An aspartate sits among the hydrophobic side chains of a largely helical site on Brevibacillus coenzyme PQQ synthesis protein D (PqqD). Our binder is a 118-residue nanobody.

Target sequence: MMSPYQVNKDIFYDQNAEGIFVLTPEGQTILFEDEVACTLWTHICTKETITLEEMLKEISGKFNVNTENTMITNDIQMFLDELVRHRLLTT

Starting nanobody: EVQLVESGGGLVQPGGSLRLSCAASNFFIQLYGMSWVRQAPGKGLEWIGRIRLSGGTNYNPSLQSLVTISRDNSKNTLYLQMNSLRAEDTATYYCARIAWIGLPLDYWGQGTTVTVSS

The two are predicted to dock like this:
Amino acid sequence: MMSPYQVNKDIFYDQNAEGIFVLTPEGQTILFEDEVACTLWTHICTKETITLEEMLKEISGKFNVNTENTMITNDIQMFLDELVRHRLLTT
Amino acid sequence: EVQLVESGGGLVQPGGSLRLSCAASNFFIQLYGMSWVRQAPGKGLEWIGRIRLSGGTNYNPSLQSLVTISRDNSKNTLYLQMNSLRAEDTATYYCARIAWIGLPLDYWGQGTTVTVSS
């Protein structure tokens, strides 16, 4: 079970054909170039509730991977942890 | 635990060809960009290239005529095809996974050694 995540309102990001550029509160630029990272970030930015279950469904549907696989769940959790570490998400 | 295991290295004569494999465990290779890097004896790391989720590739310009990166998602395996090998291509070859954030190489294999010699 995870606490709800919220997008940090003090960040800026821009999406183009090359990916998503994000400016962190500390002034660092982060690039989401891979389609999976862009998909996850877009999901996070457009949904009121951010859960592993919904993110897993998004990835499995778009990239044709099995939703029952714990490897994907672990990968998504690590992604969320990195977003919190970079202060793109708050809990 | 994410693991990458390279194989296919060995002794090859100048002018020969070799295909290296990188077997991935505990993640789906189709969800990540992947990269190949090499290190010649006594030298620093040299980036070879990468393959993106789309299948598009980017190569080190000095190597692009010699190498081709591909993958087989059904086997969870990344490949490096090398042609027209020269003595200076003698190196340990590593595959690595590209992180979703920031694009660093977050997991590396232990490497496979290629020796190009008569």

Every structure here, and every gain, loss or tie, is a computed estimate rather than a measurement. Numbering runs sequentially along each chain, without an antibody scheme.

That aspartate is target D75, met by binder Y32 and W100. Each candidate mutates the baseline, the best nanobody so far.

## Y32A

Is predicted binding up, down or flat after Y32A? Far down. This CDR1 tyrosine lies against target D75 and hydrogen-bonds to it. Alanine has neither ring nor hydroxyl, which may explain why the candidate cannot be placed reliably on the target.

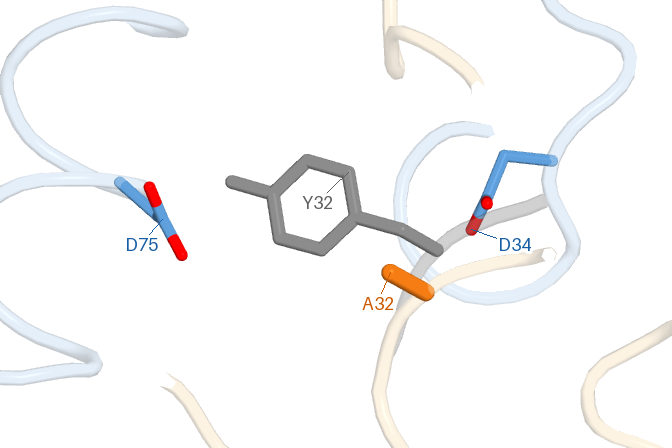
Y32A near target D34 and D75, with the old side chain gray, the new one orange and target residues blue. Dashes in these pictures mark polar contacts in a single prediction; the text counts only contacts that most of the models share.

## I101N

Would you agree that I101N makes a better binder? The prediction disagrees: it is worse. In CDR3, isoleucine rests against target I30, F32, F79, E82 and L83, whereas asparagine only grazes target L31, F32 and E82. A polar amide probably suits this greasy patch poorly, and a new salt bridge from binder R97 to target D75 does not compensate.

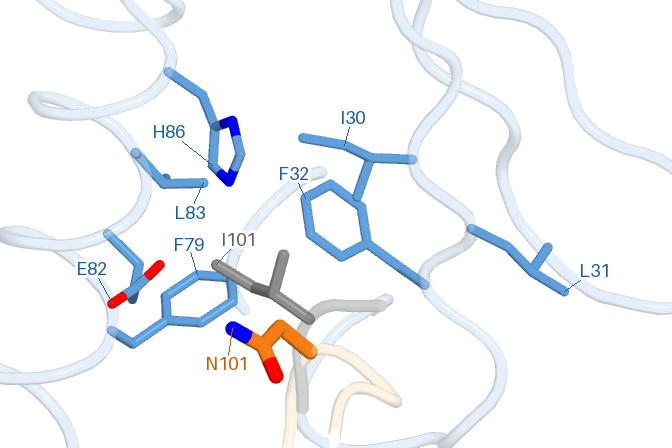
I101N among target I30, F32, F79, E82 and L83.

## F27M

Does F27M strengthen the nanobody's hold? Yes, predicted binding improves, and M27 joins the baseline. This CDR1 phenylalanine only brushes target M71 and D75, and methionine brushes M71 alone. Binder L31 gains contact with target I72, but the mutated residue's own contacts do not explain the improvement.

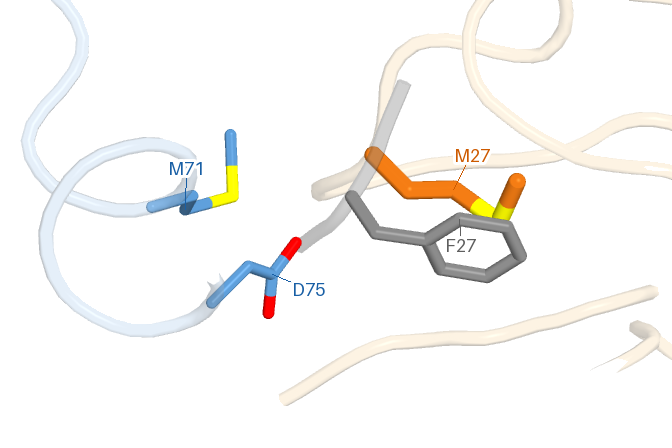
F27M beside target M71 and D75.

## W100M

What does W100M do to binding? It weakens predicted binding greatly. The baseline's CDR3 tryptophan spreads across target V36, L40, D75, I76 and F79. With methionine, no dependable complex emerges, suggesting that a slim, flexible chain cannot replace the broad indole.

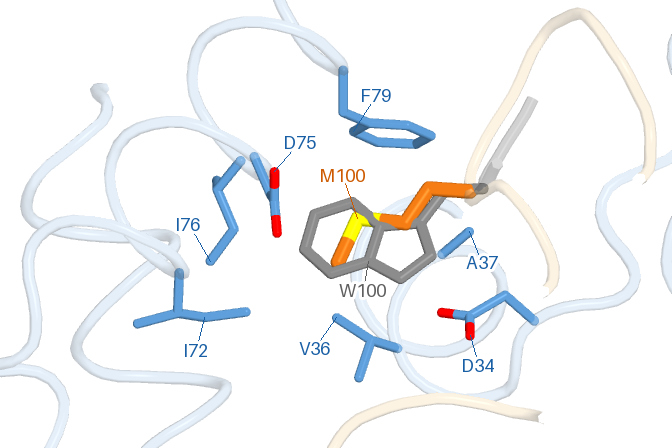
W100M facing target V36, D75, I76 and F79.

## W100H

Does W100H weaken the interaction? Yes, sharply, in the prediction. Again the binding arrangement is uncertain. Histidine is aromatic, but probably too small and polar to cover the helical surface that tryptophan spans between target V36 and F79.

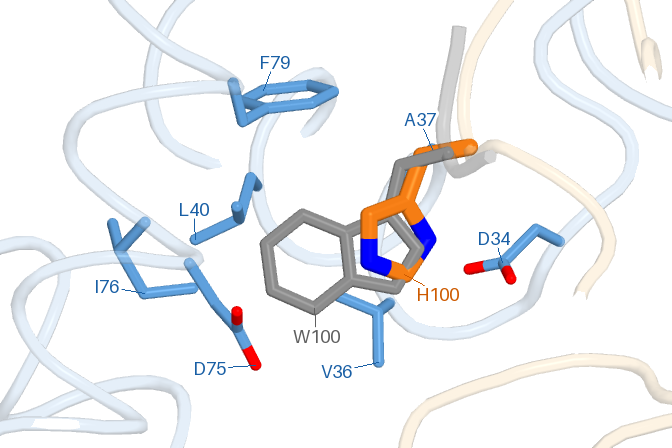
W100H facing target V36, L40, D75 and F79.

## Y32H

Could you order Y32H without expecting to lose binding? Yes, predicted binding holds steady, though the baseline keeps tyrosine. Histidine preserves the hydrogen bond to target D75. Set beside the alanine result, this suggests that the position needs a ring able to donate to the carboxylate.

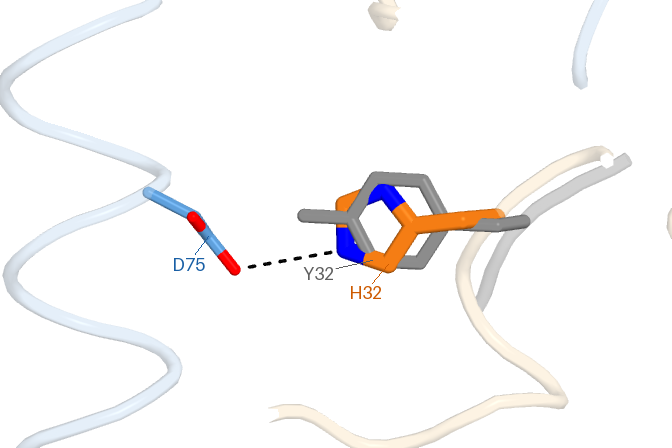
Y32H beside target D75.

## G102N

Does G102N send binding up, down or nowhere? The prediction is flat, so glycine stays. At this CDR3 position glycine scarcely reaches target L31, while asparagine leans on target I30 and forms two hydrogen bonds with the target L31 backbone. The cost of stripping water from the amide may offset those additions.

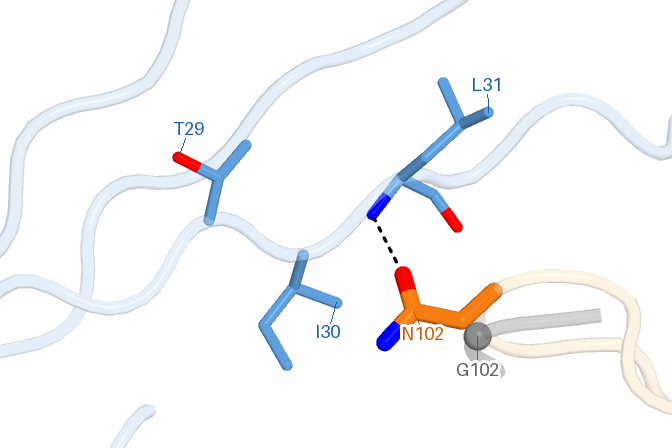
G102N alongside target T29, I30 and L31.

## F28Y, L31F and I101T

Suppose someone says F28Y, L31F and I101T together improve binding: do you agree? The candidate is predicted to be far worse, with no trustworthy placement. In the baseline, binder F28 and L31 cover the hydrophobic patch around target V65 and I72, while I101 meets target F32 and F79. Crowding at 31 or added polarity at 28 and 101 could be responsible, but the effects cannot be separated.

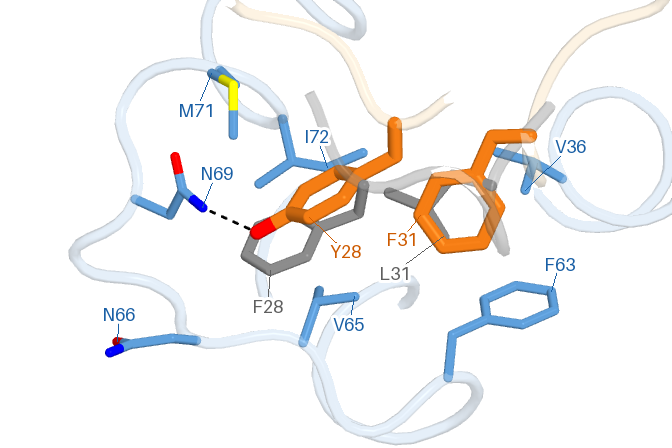
L31F and F28Y near target V36, F63, V65 and I72.

## Q30W, R97D and W100M

Do Q30W, R97D and W100M tighten the grip? No, predicted binding falls steeply, leaving the complex unresolved. Q30W adds bulk where glutamine touches target V65, and R97D puts a negative charge near target D75. W100M alone already produces a large drop, so we learn little about the other two.

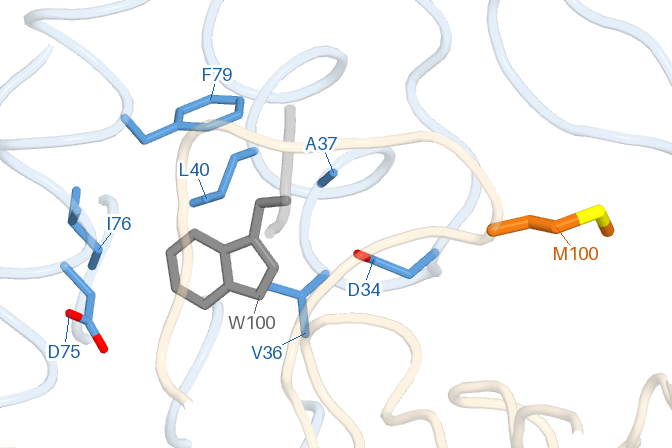
W100M, overlaid on the baseline's pose, near target V36, L40, D75 and F79.

## M27F, F28L and G102N

What happens with M27F, F28L and G102N? Nothing notable in predicted binding, and the baseline stands. Position 27 stays peripheral, leucine keeps phenylalanine's contacts with target V65 and I72, and N102 again bonds to the target strand. Binder L31 loses touch with target I59 and V65, so gains and losses may cancel.

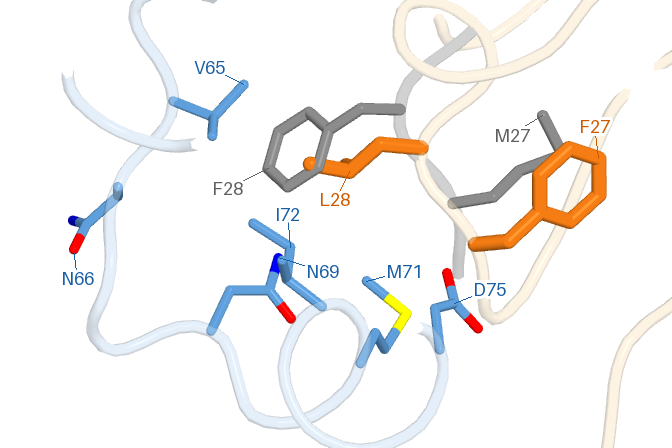
F28L and M27F near target V65, M71, I72 and D75.

## L53V

Does L53V loosen the interaction? No, it is predicted to tighten, and V53 is carried forward. In CDR2, leucine contacts target D34 and V36, and valine adds target E35 and F63. New backbone hydrogen bonds link binder G33 to target D34 and binder S54 to target E35. The shorter side chain plausibly lets both loops settle closer.

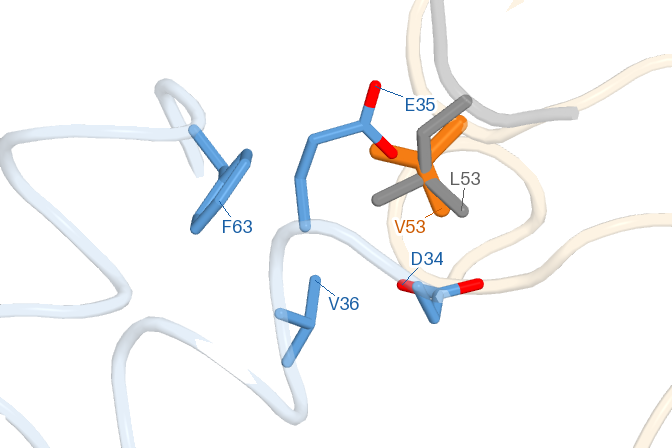
L53V among target D34, E35, V36 and F63.

## F28L

Can you choose F28L alone without worrying about binding? Yes, it is expected to stay level, and the baseline retains F28. Leucine gives up target N69 but still reaches V65, M71 and I72. This patch seems to accept hydrophobic cover with or without a ring.

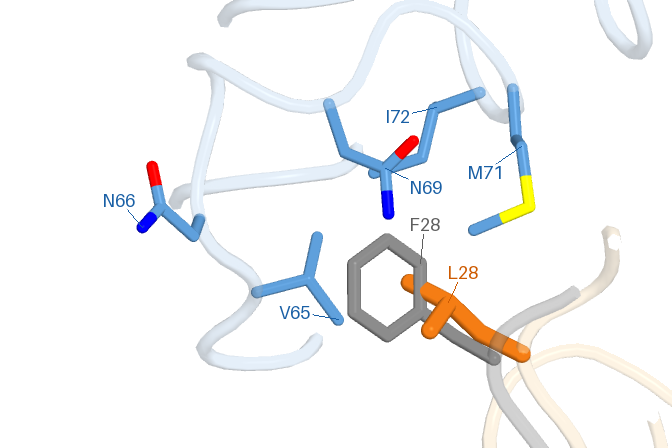
F28L beside target V65, N69, M71 and I72.

## I101V

Up, down or flat after I101V? Computed binding is flat, so isoleucine remains. Valine keeps the contacts with target F32, F79 and E82 and adds L83, while binder V53 and S54 lose their links to target E35. Unlike asparagine, valine preserves the branched hydrocarbon character, which probably matters more than one carbon.

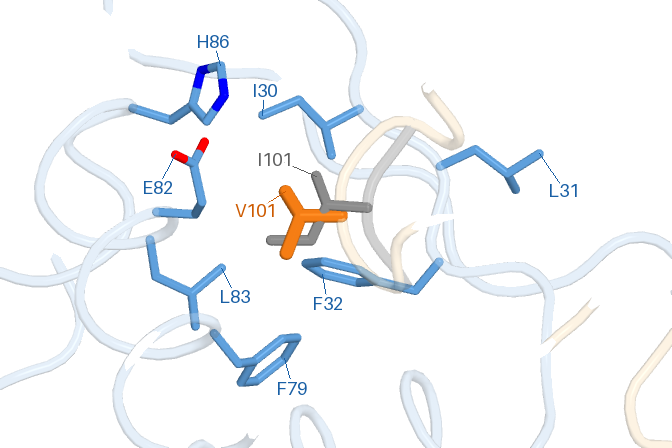
I101V among target F32, F79, E82 and L83.

## L103G

Is it fair to claim that L103G beats the baseline? Yes, it is predicted to bind better and becomes the new baseline. This CDR3 leucine presses against target E33, which glycine hardly touches. Binder V53 gains a backbone hydrogen bond to target D34, while S54 loses its bond to target E35. Removing a greasy group beside a charge, or freeing the loop, may help.

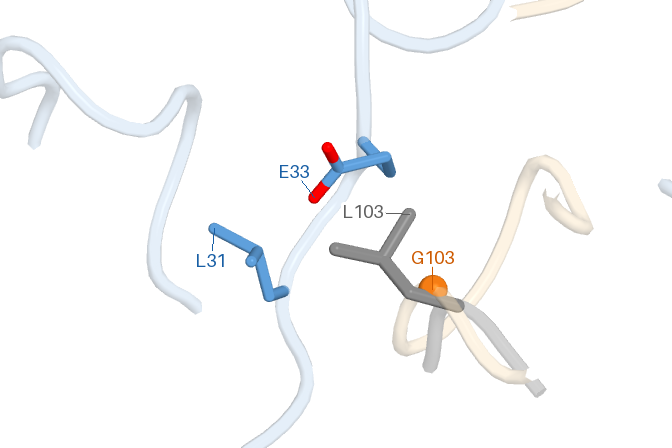
L103G near target L31 and E33.

## W100Y

Does W100Y give a firmer hold? No, modelled binding weakens. Tyrosine retains contact with target V36, A37 and F79 but loses L40 and D75. Its ring appears to do part of tryptophan's job, yielding a defined complex where methionine and histidine, on an earlier baseline, do not.

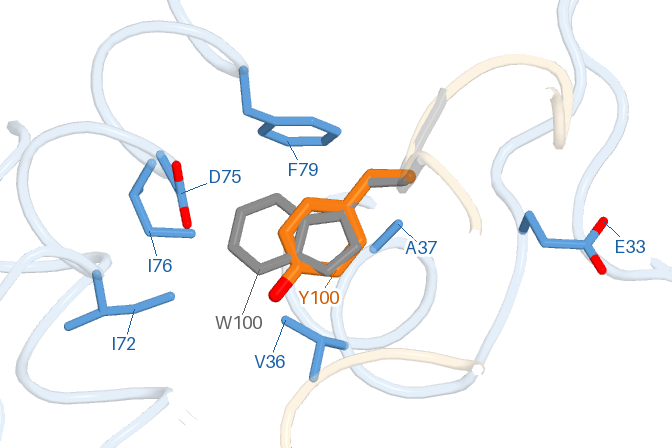
W100Y facing target V36, A37, D75 and F79.

## F28I, V53M and G102V

How do F28I, V53M and G102V affect binding? Together they weaken it greatly in the prediction. I28 loses target V65 and M71, M53 loses its packing and backbone hydrogen bond with target D34, and V102 touches target L31 without the backbone bond that glycine now makes. Binder G33 also releases target D34. Poorer backbone fit is a plausible cause, though no single mutation can be blamed.

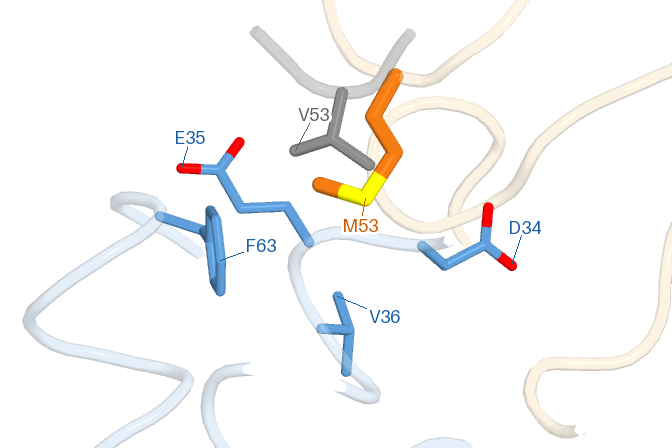
V53M among target D34, E35, V36 and F63.

## M27F, F28L and G102D

Do M27F, F28L and G102D weaken the interaction? No, predicted binding strengthens, and all three enter the baseline. F27 only skims the target, and L28 keeps target V65 and I72 while losing N69 and M71. D102 retains glycine's backbone bond to target L31, adds another hydrogen bond to that backbone and rests on target I30. Aspartate may contribute, but it is never tested alone, and asparagine makes the same contacts on an earlier baseline without a gain.

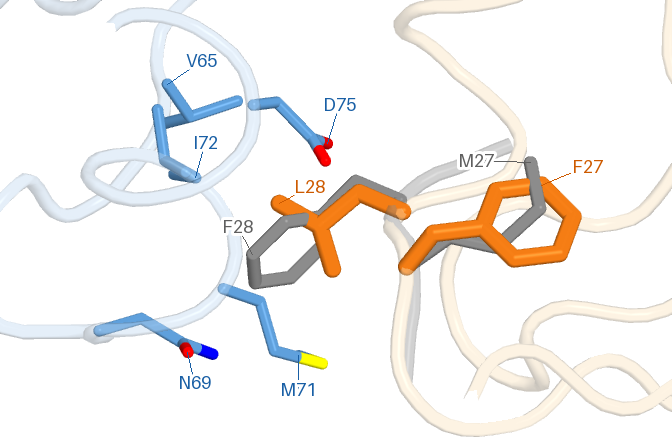
F28L and M27F near target V65, N69, M71 and I72.

## What the site asks for

This candidate is the overall best, predicted to bind far better than the start. It carries F28L, L53V, G102D and L103G, with position 27 back at phenylalanine.

Final nanobody: EVQLVESGGGLVQPGGSLRLSCAASNFLIQLYGMSWVRQAPGKGLEWIGRIRVSGGTNYNPSLQSLVTISRDNSKNTLYLQMNSLRAEDTATYYCARIAWIDGPLDYWGQGTTVTVSS

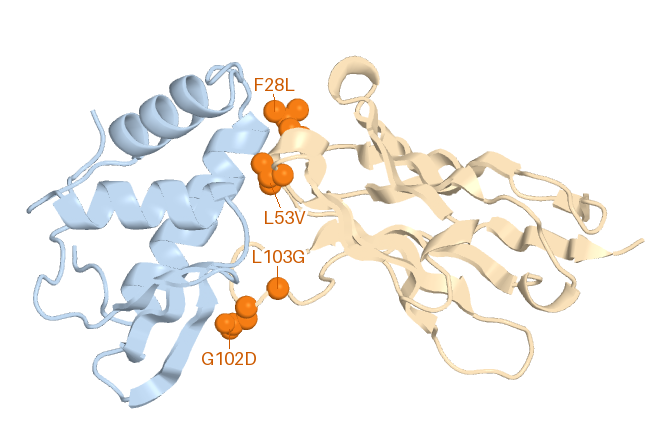
The final complex, with the target pale blue, the binder pale orange and side chains that differ from the start as orange spheres.

The predictions favor tryptophan at binder position 100, spanning the target's helices, and a hydrogen-bonding ring, tyrosine or histidine, at 32 facing target D75. Around them belong hydrophobic side chains: isoleucine or valine at 101, phenylalanine or leucine at 28, and the retained leucine at 31. Binder R50 pairs with target E33, though its importance is untested.

Along the target stretch from I30 to E35, the predictions favor close backbone contact, with compact valine at binder 53, glycine at 103 and, in combination, aspartate at 102. They argue against shrinking W100, cutting Y32 back to alanine or putting a polar amide at 101. Added contacts alone do not guarantee better predicted binding.